Biochemist: The target is the SH2 domain of Drosophila melanogaster transcription elongation factor SPT6.

Target sequence: IYARRVIAHPSFFNKSYAEVVAMLAEADQGEVALRPSSKSKDHLTATWKVADDIFQHIDVREEGKENDFSLGRSLWIGTEEFEDLDEIIARHIMPMALAARELIQYKYYKPN

Starting antibody Fv, with heavy (HC) and light (LC) chains each numbered sequentially: VH: EVTLKESGPALVKPTQTLTLTCTFSGFSLTKNDMGVGWIRQPPGKALEWLANIWGDDEKYYNPSLKNRLTISKDTSKNQVVLTMTNMDPVDTATYYCARILYRYLYVWGQGTMVTVSS VL: DIQMTQSPSSLSASVGDRVTITCLASEDINKFLAWYQQKPGKAPKLLIYALPFLQSGVPSRFSGSGSGTDYTLTISSLQPEDFATYYCQQLYSYPYTFGGGTKVEIK

A model of the two together, with the target as the first chain:
């Protein structure tokens, strides 16, 4: 990781990639952990458990950080802007976690 | 790290039976939401799905190859075996095995080329 | 059986181009679709599964979209390493059929 961050959020952890994956391996499907990115001091990574043995790692670009430790004032996933971590979880990750429950099924999906 | 490797004969004569073995590591084929699939690709042509076997021993076959395919597993050896009868030159292809998680083919073996020729 | 019609069968493009590849399913597959990349002499590599999910290590320039019978793979800015053949596969019902492939070549 590039630096420890001062971010007060229940889903944020000053932990490495390996530590977050190990933690989430024991968690329920859909559980999310945000961490400092290994790529840049201006990025976070949101890691979440898609299903057993499957994790997704989402790059979160920060803009308008007040200092090296604080959360950016604007957060971006690709071209979509978010104001805070709760919004990322509610508007981006939760819909994908719900889709994963429907679309990541073994063997067979019954039509409606 | 998950890996899969296909093994078997490189050359088979028409009418013979082909037996291919997929040897894998980094996972166990015991859960009903995990599986191994076989896919083939004739030279210069598209991919064709052949068969899936799941950790609970359920099996699914491409009906276009009906009655020619048999898939089985040996969980203690981390192996899956595909048998294909009555080989024909049109069956010349690279054969792949792949790890299945929940339907999707997440990790593929390197493939093995099988030529069917007199 | 669900037929997957992939178009175009080939295309030529330059580095930096936006590339769009389509797959049409003969019936509704409810977003149970995967996209694969295959370079010559290599095994296919999973790019996108269950429509919106990028496989680990896949660059964000790749995206999948669509619903019902119509599905699209988009490469927002083509890179030299993206010249390959791309396949879709439906995973809604057995047999899990592939599209015919789209070869992306350097112009």
């Amino acid at each position: 990781i590039y630096a420890r961050r001062v971010i007060a959020h229940p889903s944020f952890f000053n932990k490495s990639y390996a530590e977050v994956v190990a933690m989430l391996a024991e968690a329920d499907q859909g559980e999310v952990a945000l961490r400092p990115s290994s790529k840049s001091k201006d990025h976070l990574t949101a890691t979440w458990k898609v299903a057993d043995d499957i994790f997704q790692h989402i790059d979160v670009r920060e803009e308008g950080k007040e200092n090296d430790f604080s959360l950016g004032r604007s957060l971006w996933i690709g071209t979509e802007e978010f104001e805070d971590l709760d919004e990322i979880i509610a508007r981006h990750i939760m819909p994908m976690a719900l889709a994963a429950r429907e679309l990541i099924q073994y063997k067979y999906y019954k039509p409606n | 790290e998950v890996t899969l490797k296909e093994s078997g004969p490189a050359l088979v004569k028409p009418t013979q039976t082909l037996t291919l073995t997929c040897t894998f590591s980094g996972f166990s084929l015991t859960k009903n939401d995990m599986g191994v699939g076989w896919i083939r690709q004739p030279p210069g042509k598209a991919l064709e799905w052949l068969a899936n076997i799941w950790g609970d021993d359920e099996k699914y076959y491409n009906p276009s190859l009906k009655n020619r395919l048999t898939i089985s597993k040996d969980t203690s050896k981390n192996q899956v075996v595909l048998t294909m009868t009555n080989m024909d030159p049109v069956d010349t292809a690279t054969y792949y095995c792949a790890r299945i998680l929940y339907r999707y083919l997440y990790v593929w073996g390197q493939g093995t080329m099988v030529t069917v020729s007199s | 059986d669900i037929q997957m019609t992939q178009s175009p069968s080939s295309l030529s493009a330059s580095v930096g181009d936006r590339v769009t590849i389509t797959c049409l399913a003969s019936e509704d597959i409810n977003k149970f679709l995967a996209w694969y990349q295959q370079k010559p002499g290599k095994a296919p590599k999973l790019l996108i599964y269950a429509l919106p999910f990028l496989q680990s290590g896949v660059p964000s320039r790749f995206s999948g979209s669509g619903s019902g019978t119509d599905y699209t793979l988009t490469i927002s800015s083509l890179q030299p390493e993206d010249f390959a053949t791309y396949y879709c596969q439906q995973l809604y019902s057995y047999p899990y059929t592939f599209g015919g492939g789209t070869k992306v070549e350097i112009k």

Structural biologist: Every structure and binding outcome here comes from computation, not from experiment.

Biochemist: What do HC W54Y and HC R103K do?

Structural biologist: They are predicted to weaken binding, so the start remains the working design. HC W54 rests against target K107, and HC R103 against target Y108 and Y109. The smaller replacements may cover these residues less well, but the variant cannot be placed reliably.

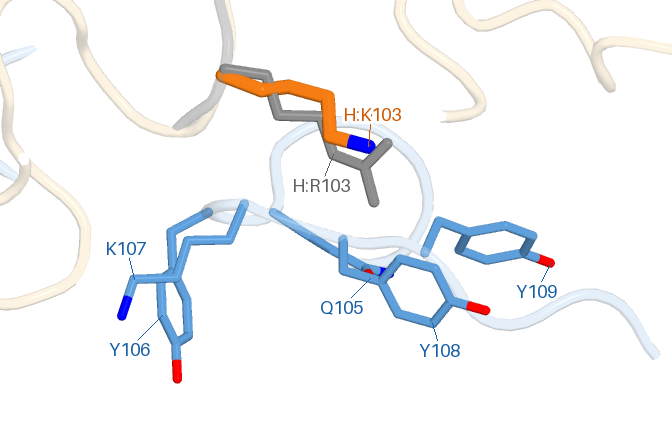
HC R103K is overlaid on the earlier pose near target Y108 and Y109, with the old side chain gray, the new one orange and target residues blue. The close-ups each come from a single predicted structure, whose polar contacts are dashed; some don't hold up in repeat predictions, and the text doesn't count them.

Biochemist: And HC W54Y with HC Y102I?

Structural biologist: The calculation disfavors that pair. HC Y102 contacts target A51, I54, I104 and Q105 and hydrogen-bonds to the D52 backbone. Isoleucine lacks its ring and hydroxyl, though the new pose is uncertain and HC W54Y may contribute.

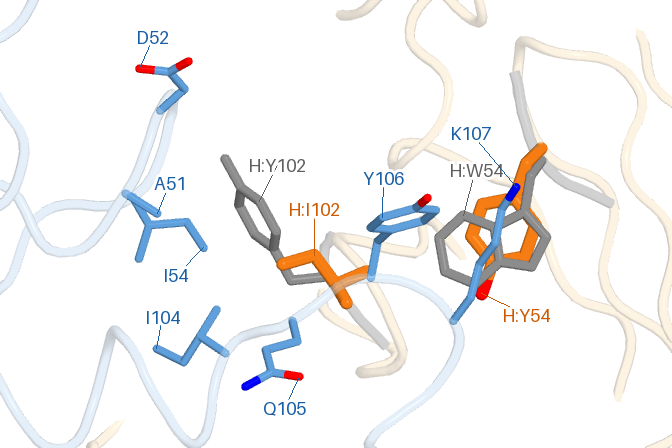
HC Y102I and W54Y are overlaid on the earlier pose near target D52, I104 and K107.

Biochemist: What about HC N32H with LC F53Y?

Structural biologist: Computed binding goes down, with no dependable pose. HC N32 only grazes target K107, whereas LC F53 lies against target W48, M96 and A100. An added hydroxyl may suit that hydrophobic patch poorly.

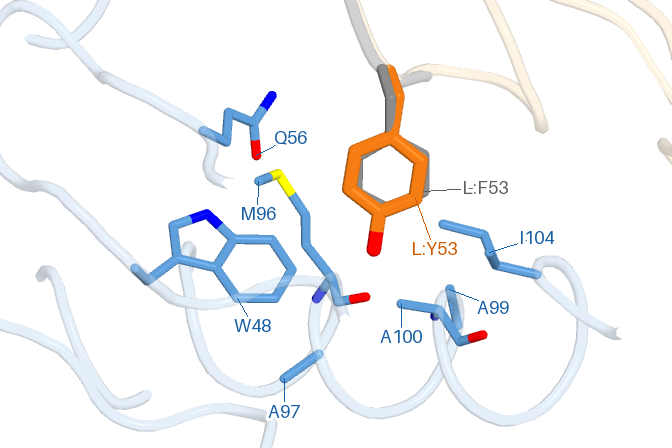
LC F53Y is overlaid on the earlier pose near target W48, M96 and A100.

Biochemist: How do HC N32S and HC D33H fare?

Structural biologist: They are predicted to improve binding, and both enter the working design. HC S32 brushes target Y106 and K107. HC H33 keeps the aspartate's contact with target Y106, adds D52 and hydrogen-bonds to D53, although HC R99 loses its salt bridge to D53. Removing a negative charge beside these target aspartates plausibly helps, but the mutations are not tested separately.

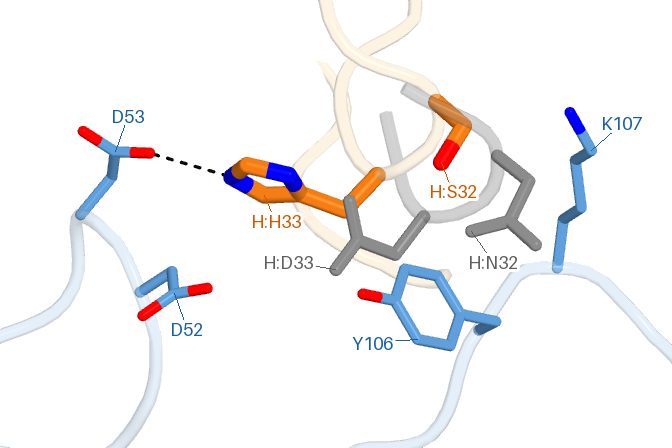
HC D33H and N32S appear with target D52, D53, Y106 and K107.

Biochemist: From there, what about HC Y102R and LC L51V?

Structural biologist: They are strongly disfavored by the calculation, and the pose is unresolved. LC L51 has no stable target contact, so the likelier cause is putting a charged side chain where the HC Y102 ring meets target A51, I54 and I104.

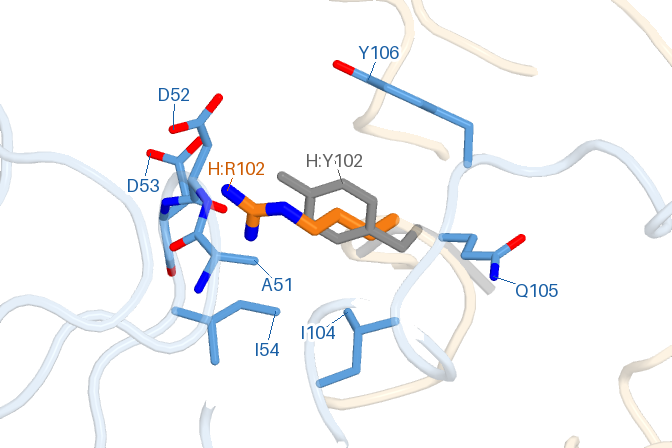
HC Y102R is overlaid on the earlier pose near target A51, I54 and I104.

Biochemist: And HC S32D with LC L51A?

Structural biologist: Computed binding is essentially unchanged, so neither is kept. HC D32 gains a backbone hydrogen bond with target K107 while LC Y96 loses its bond to that residue's backbone, perhaps an even trade. LC position 51 stays out of steady contact.

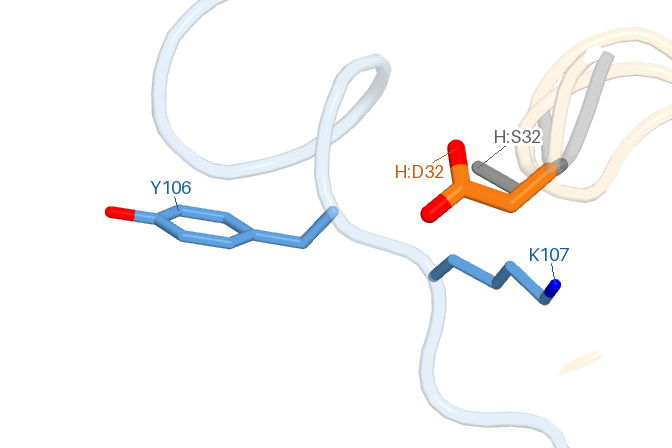
HC S32D appears with target Y106 and K107.

Biochemist: What happens with LC F32Y and LC L91A?

Structural biologist: The step is computed to be neutral, and the working design stands. LC Y32 still contacts target L103 and adds a hydrogen bond to the E102 backbone. Possibly offsetting that, HC Y104 lets go of target L103 and I104, and LC A50 of L103. Neither residue at LC position 91 steadily engages the target.

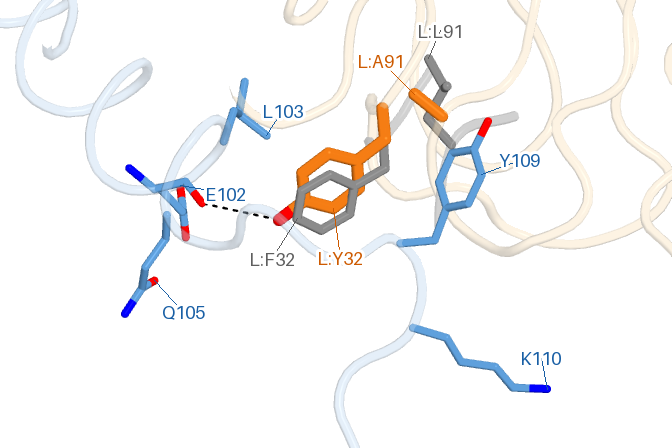
LC F32Y and L91A appear with target E102, L103 and Y109.

Biochemist: What about HC K31E with LC P52M?

Structural biologist: Computed binding goes up, and both are carried forward. HC position 31 has no lasting contact before or after, while LC M52, unlike the proline, just reaches target A99. The pose shifts, and target K107 loses its contact with HC W54 and its salt bridges to HC D56 and E58. These contacts do not explain the gain.

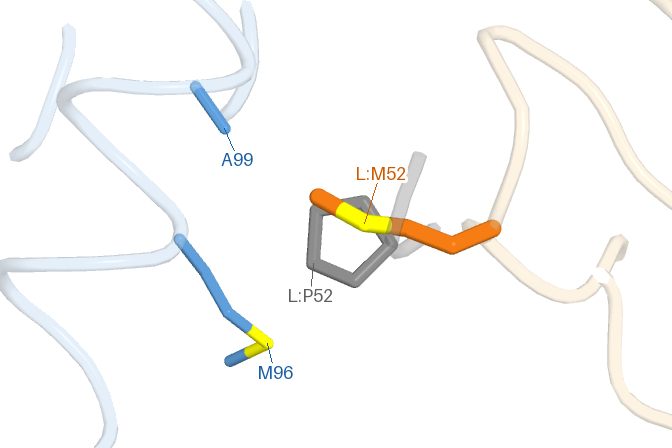
LC P52M appears with target M96 and A99.

Biochemist: How do HC Y102F and LC Y94N compare with that design?

Structural biologist: They are predicted to impair binding severely, leaving no trustworthy pose. HC Y102 now also reaches target Y106 and Y109 and still bonds to the D52 backbone, while LC Y94 leans on target P111. Losing the former's hydroxyl, the latter's ring or both could be responsible.

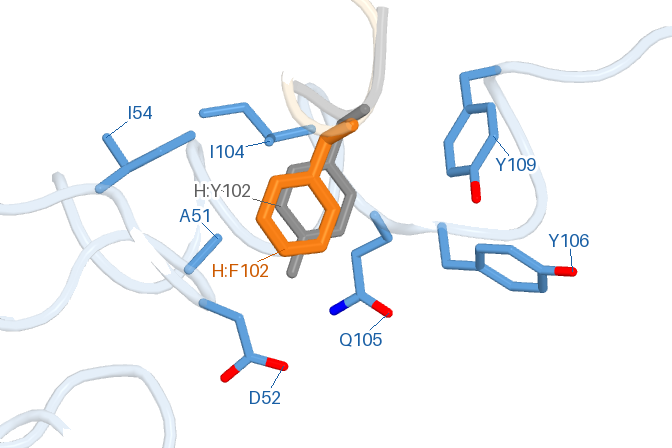
HC Y102F is overlaid on the earlier pose near target D52, I104 and Y109.

Biochemist: And HC S32L with HC Y104L?

Structural biologist: Computed binding goes down sharply. HC position 32 merely trades light contacts with target Y109 and K110 for Y106 and K107. HC L104 loses the tyrosine's hydrogen bond to the target L103 backbone and its packing against I104, probably the greater cost. LC contacts with target I54, I104 and Q56 also disappear.

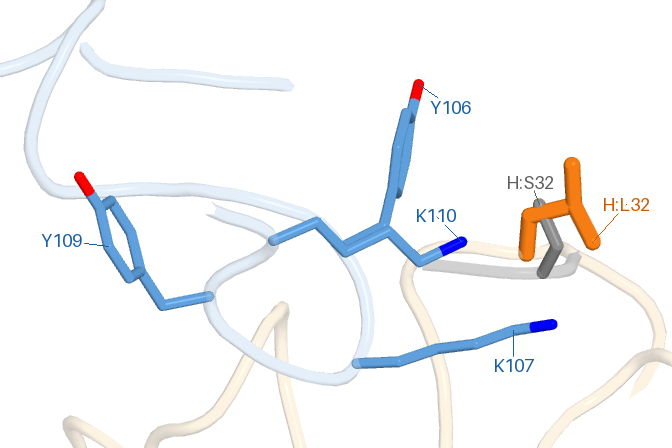
HC S32L appears with target Y106, K107, Y109 and K110.

Biochemist: What do HC H33M and LC L54A give?

Structural biologist: The pair is computed to be highly unfavorable, and its placement is unclear. HC H33 touches target D52 and Y109 and hydrogen-bonds to D53, a bond methionine's side chain cannot donate. LC L54 bonds to target Q56 through its backbone, which alanine retains, so suspicion falls more on losing histidine.

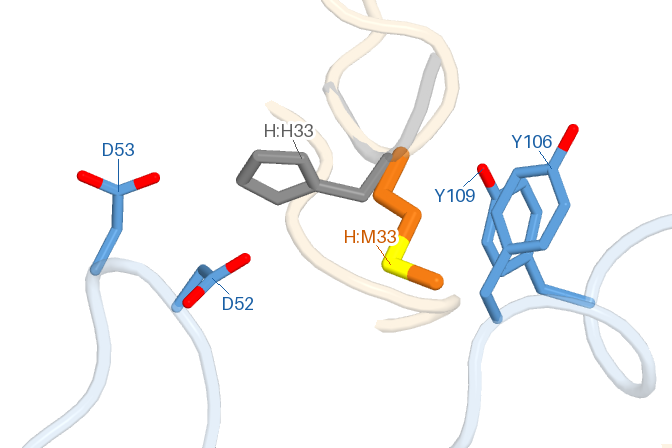
HC H33M is overlaid on the earlier pose near target D52, D53 and Y109.

Biochemist: What about HC R103P and HC Y104F?

Structural biologist: They are predicted to weaken binding greatly. HC R103 bonds to the target Y108 backbone and contacts Y109; HC Y104 bonds to the target L103 backbone and contacts I104. Proline may distort CDR-H3, and phenylalanine lacks a hydroxyl, but there is no reliable pose to check either idea.

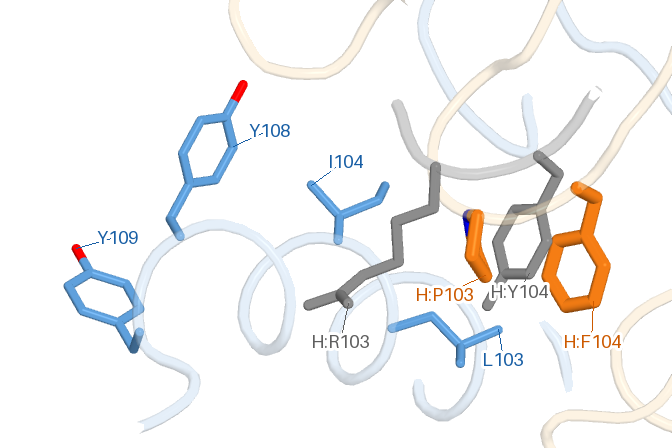
HC R103P and Y104F appear with target L103, I104, Y108 and Y109.

Biochemist: And HC H33Y with LC F53K?

Structural biologist: The calculation heavily disfavors them and settles on no clear pose. Lysine would bring charge to target W48, M96, A99 and A100, the nonpolar surface under LC F53. Tyrosine may also be too long to reproduce the bond from HC H33 to target D53.

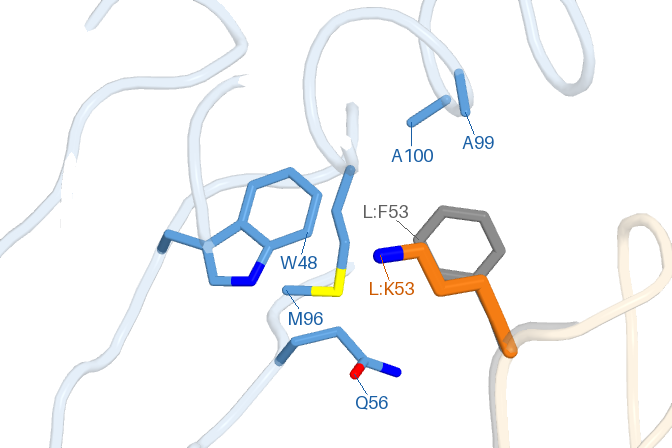
LC F53K is overlaid on the earlier pose near target W48, M96, A99 and A100.

Biochemist: How does HC Y102R fare alongside LC Y49F?

Structural biologist: Computed binding goes far down. LC F49 preserves the contacts with target I54 and I104, but HC R102 retains only target I104 from the tyrosine's broad footprint. HC H33 also loses target D52 and D53. Together with the earlier arginine variant, this suggests that the site prefers tyrosine.

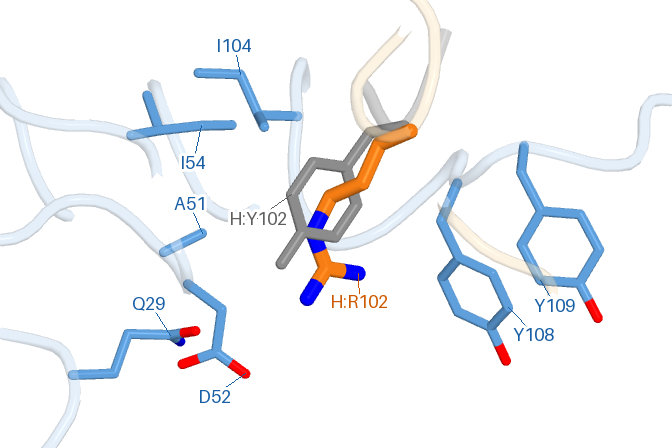
HC Y102R appears with target A51, D52, I54 and I104.

Biochemist: What about HC S32N with HC Y106R?

Structural biologist: This step is predicted to impair binding. HC position 32 still skims target Y109 and K110, and HC position 106 still meets target I54. The losses lie elsewhere: HC Y104 and LC L54 give up hydrogen bonds to target L103 and Q56, and LC Y49 leaves target I54. A charge beside that isoleucine may unsettle its neighbors.

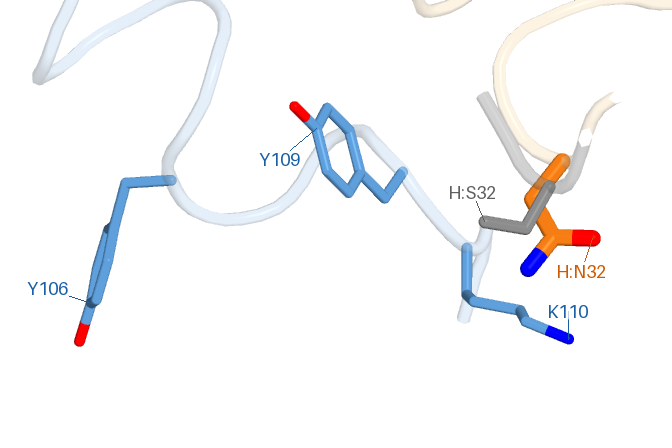
HC S32N appears with target Y106, Y109 and K110.

Biochemist: And HC S32Y with HC H33F?

Structural biologist: They are computed to be very unfavorable. HC Y32 only grazes target K110. HC F33 lies against target D52 and D53, without histidine's hydrogen bond to D53 or its contact with Y109. A nonpolar ring seems a poor partner for this acidic spot.

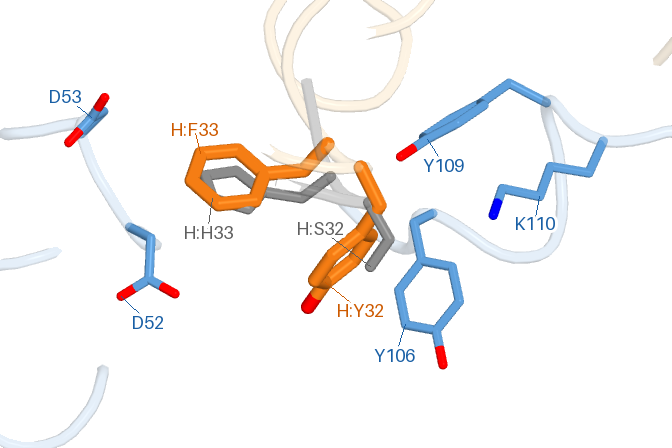
HC H33F and S32Y appear with target D52, D53, Y109 and K110.

Biochemist: What happens with HC R103I and LC Y49I?

Structural biologist: They are predicted to weaken binding. The pose shifts, with HC I103 meeting target K107 instead of Y108 and Y109, and LC I49 keeping target I104 but losing I54. LC M52 and F53 gain packing against target A99 and I104, while LC A50 loses target I104 and LC L54 its bond to Q56. The new packing apparently falls short of compensating.

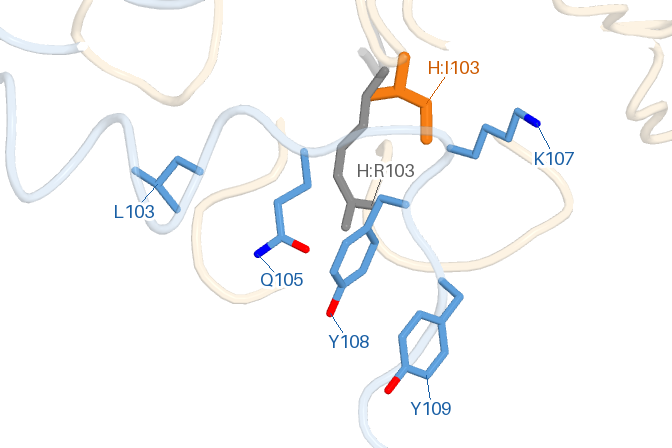
HC R103I appears with target K107, Y108 and Y109.

Biochemist: What about HC Y106F with LC Y96W?

Structural biologist: They are predicted to strengthen binding, and both join the working design. HC F106 keeps the contact with target I54 without a hydroxyl. LC W96 rests on target P111, whereas the tyrosine only brushed target Y109. A larger ring against proline may outweigh the lost bond between LC L54 and target Q56, though either mutation could supply the gain.

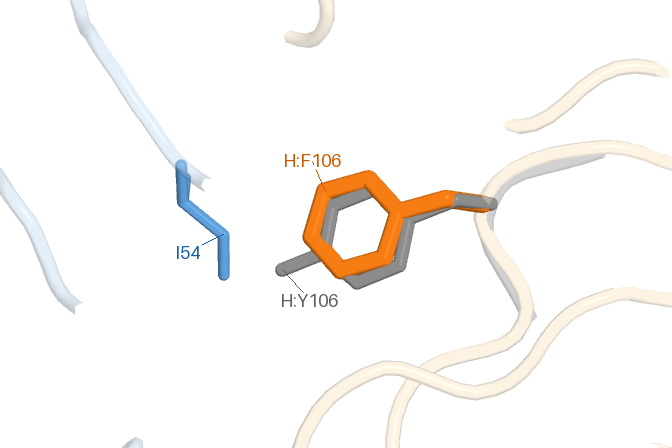
HC Y106F appears with target I54.

Biochemist: Which design comes out best overall?

Structural biologist: The one carrying HC K31E, N32S, D33H and Y106F with LC P52M and Y96W. The calculation strongly favors it over the start, and its interface is confidently predicted.

Final sequence: VH: EVTLKESGPALVKPTQTLTLTCTFSGFSLTESHMGVGWIRQPPGKALEWLANIWGDDEKYYNPSLKNRLTISKDTSKNQVVLTMTNMDPVDTATYYCARILYRYLFVWGQGTMVTVSS VL: DIQMTQSPSSLSASVGDRVTITCLASEDINKFLAWYQQKPGKAPKLLIYALMFLQSGVPSRFSGSGSGTDYTLTISSLQPEDFATYYCQQLYSYPWTFGGGTKVEIK

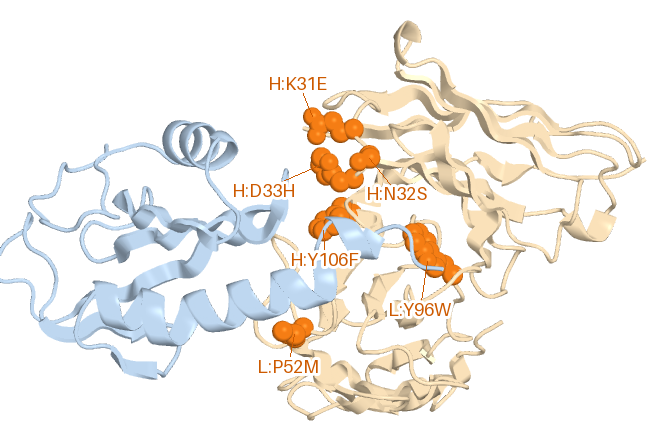
The final complex shows the target in pale blue and the binder in pale orange, with side chains that differ from the start as orange spheres.

Biochemist: So what does this target want from a binder?

Structural biologist: The predictions favor a CDR-H3 that combines packing with hydrogen bonds to the target backbone: HC Y102 to D52, HC R103 to Y108 and HC Y104 to L103. Beside target D52 and D53, they favor a compact hydrogen-bonding ring, histidine, at HC position 33.

Aromatic rings suit the surrounding nonpolar surfaces: LC F53 on target W48 and M96, LC Y49 and HC F106 on target I54, and LC Y94 and W96 on target P111. In the final model, HC D56 and E58 form salt bridges with target K110, although HC E31 sits near the like charge of target D53.

Because the mutations come in pairs, individual preferences remain inferences. Still, the predictions argue against placing charge on the hydrophobic patches, making HC position 33 nonpolar, or replacing the hydrogen-bonding side chains at HC positions 102 to 104.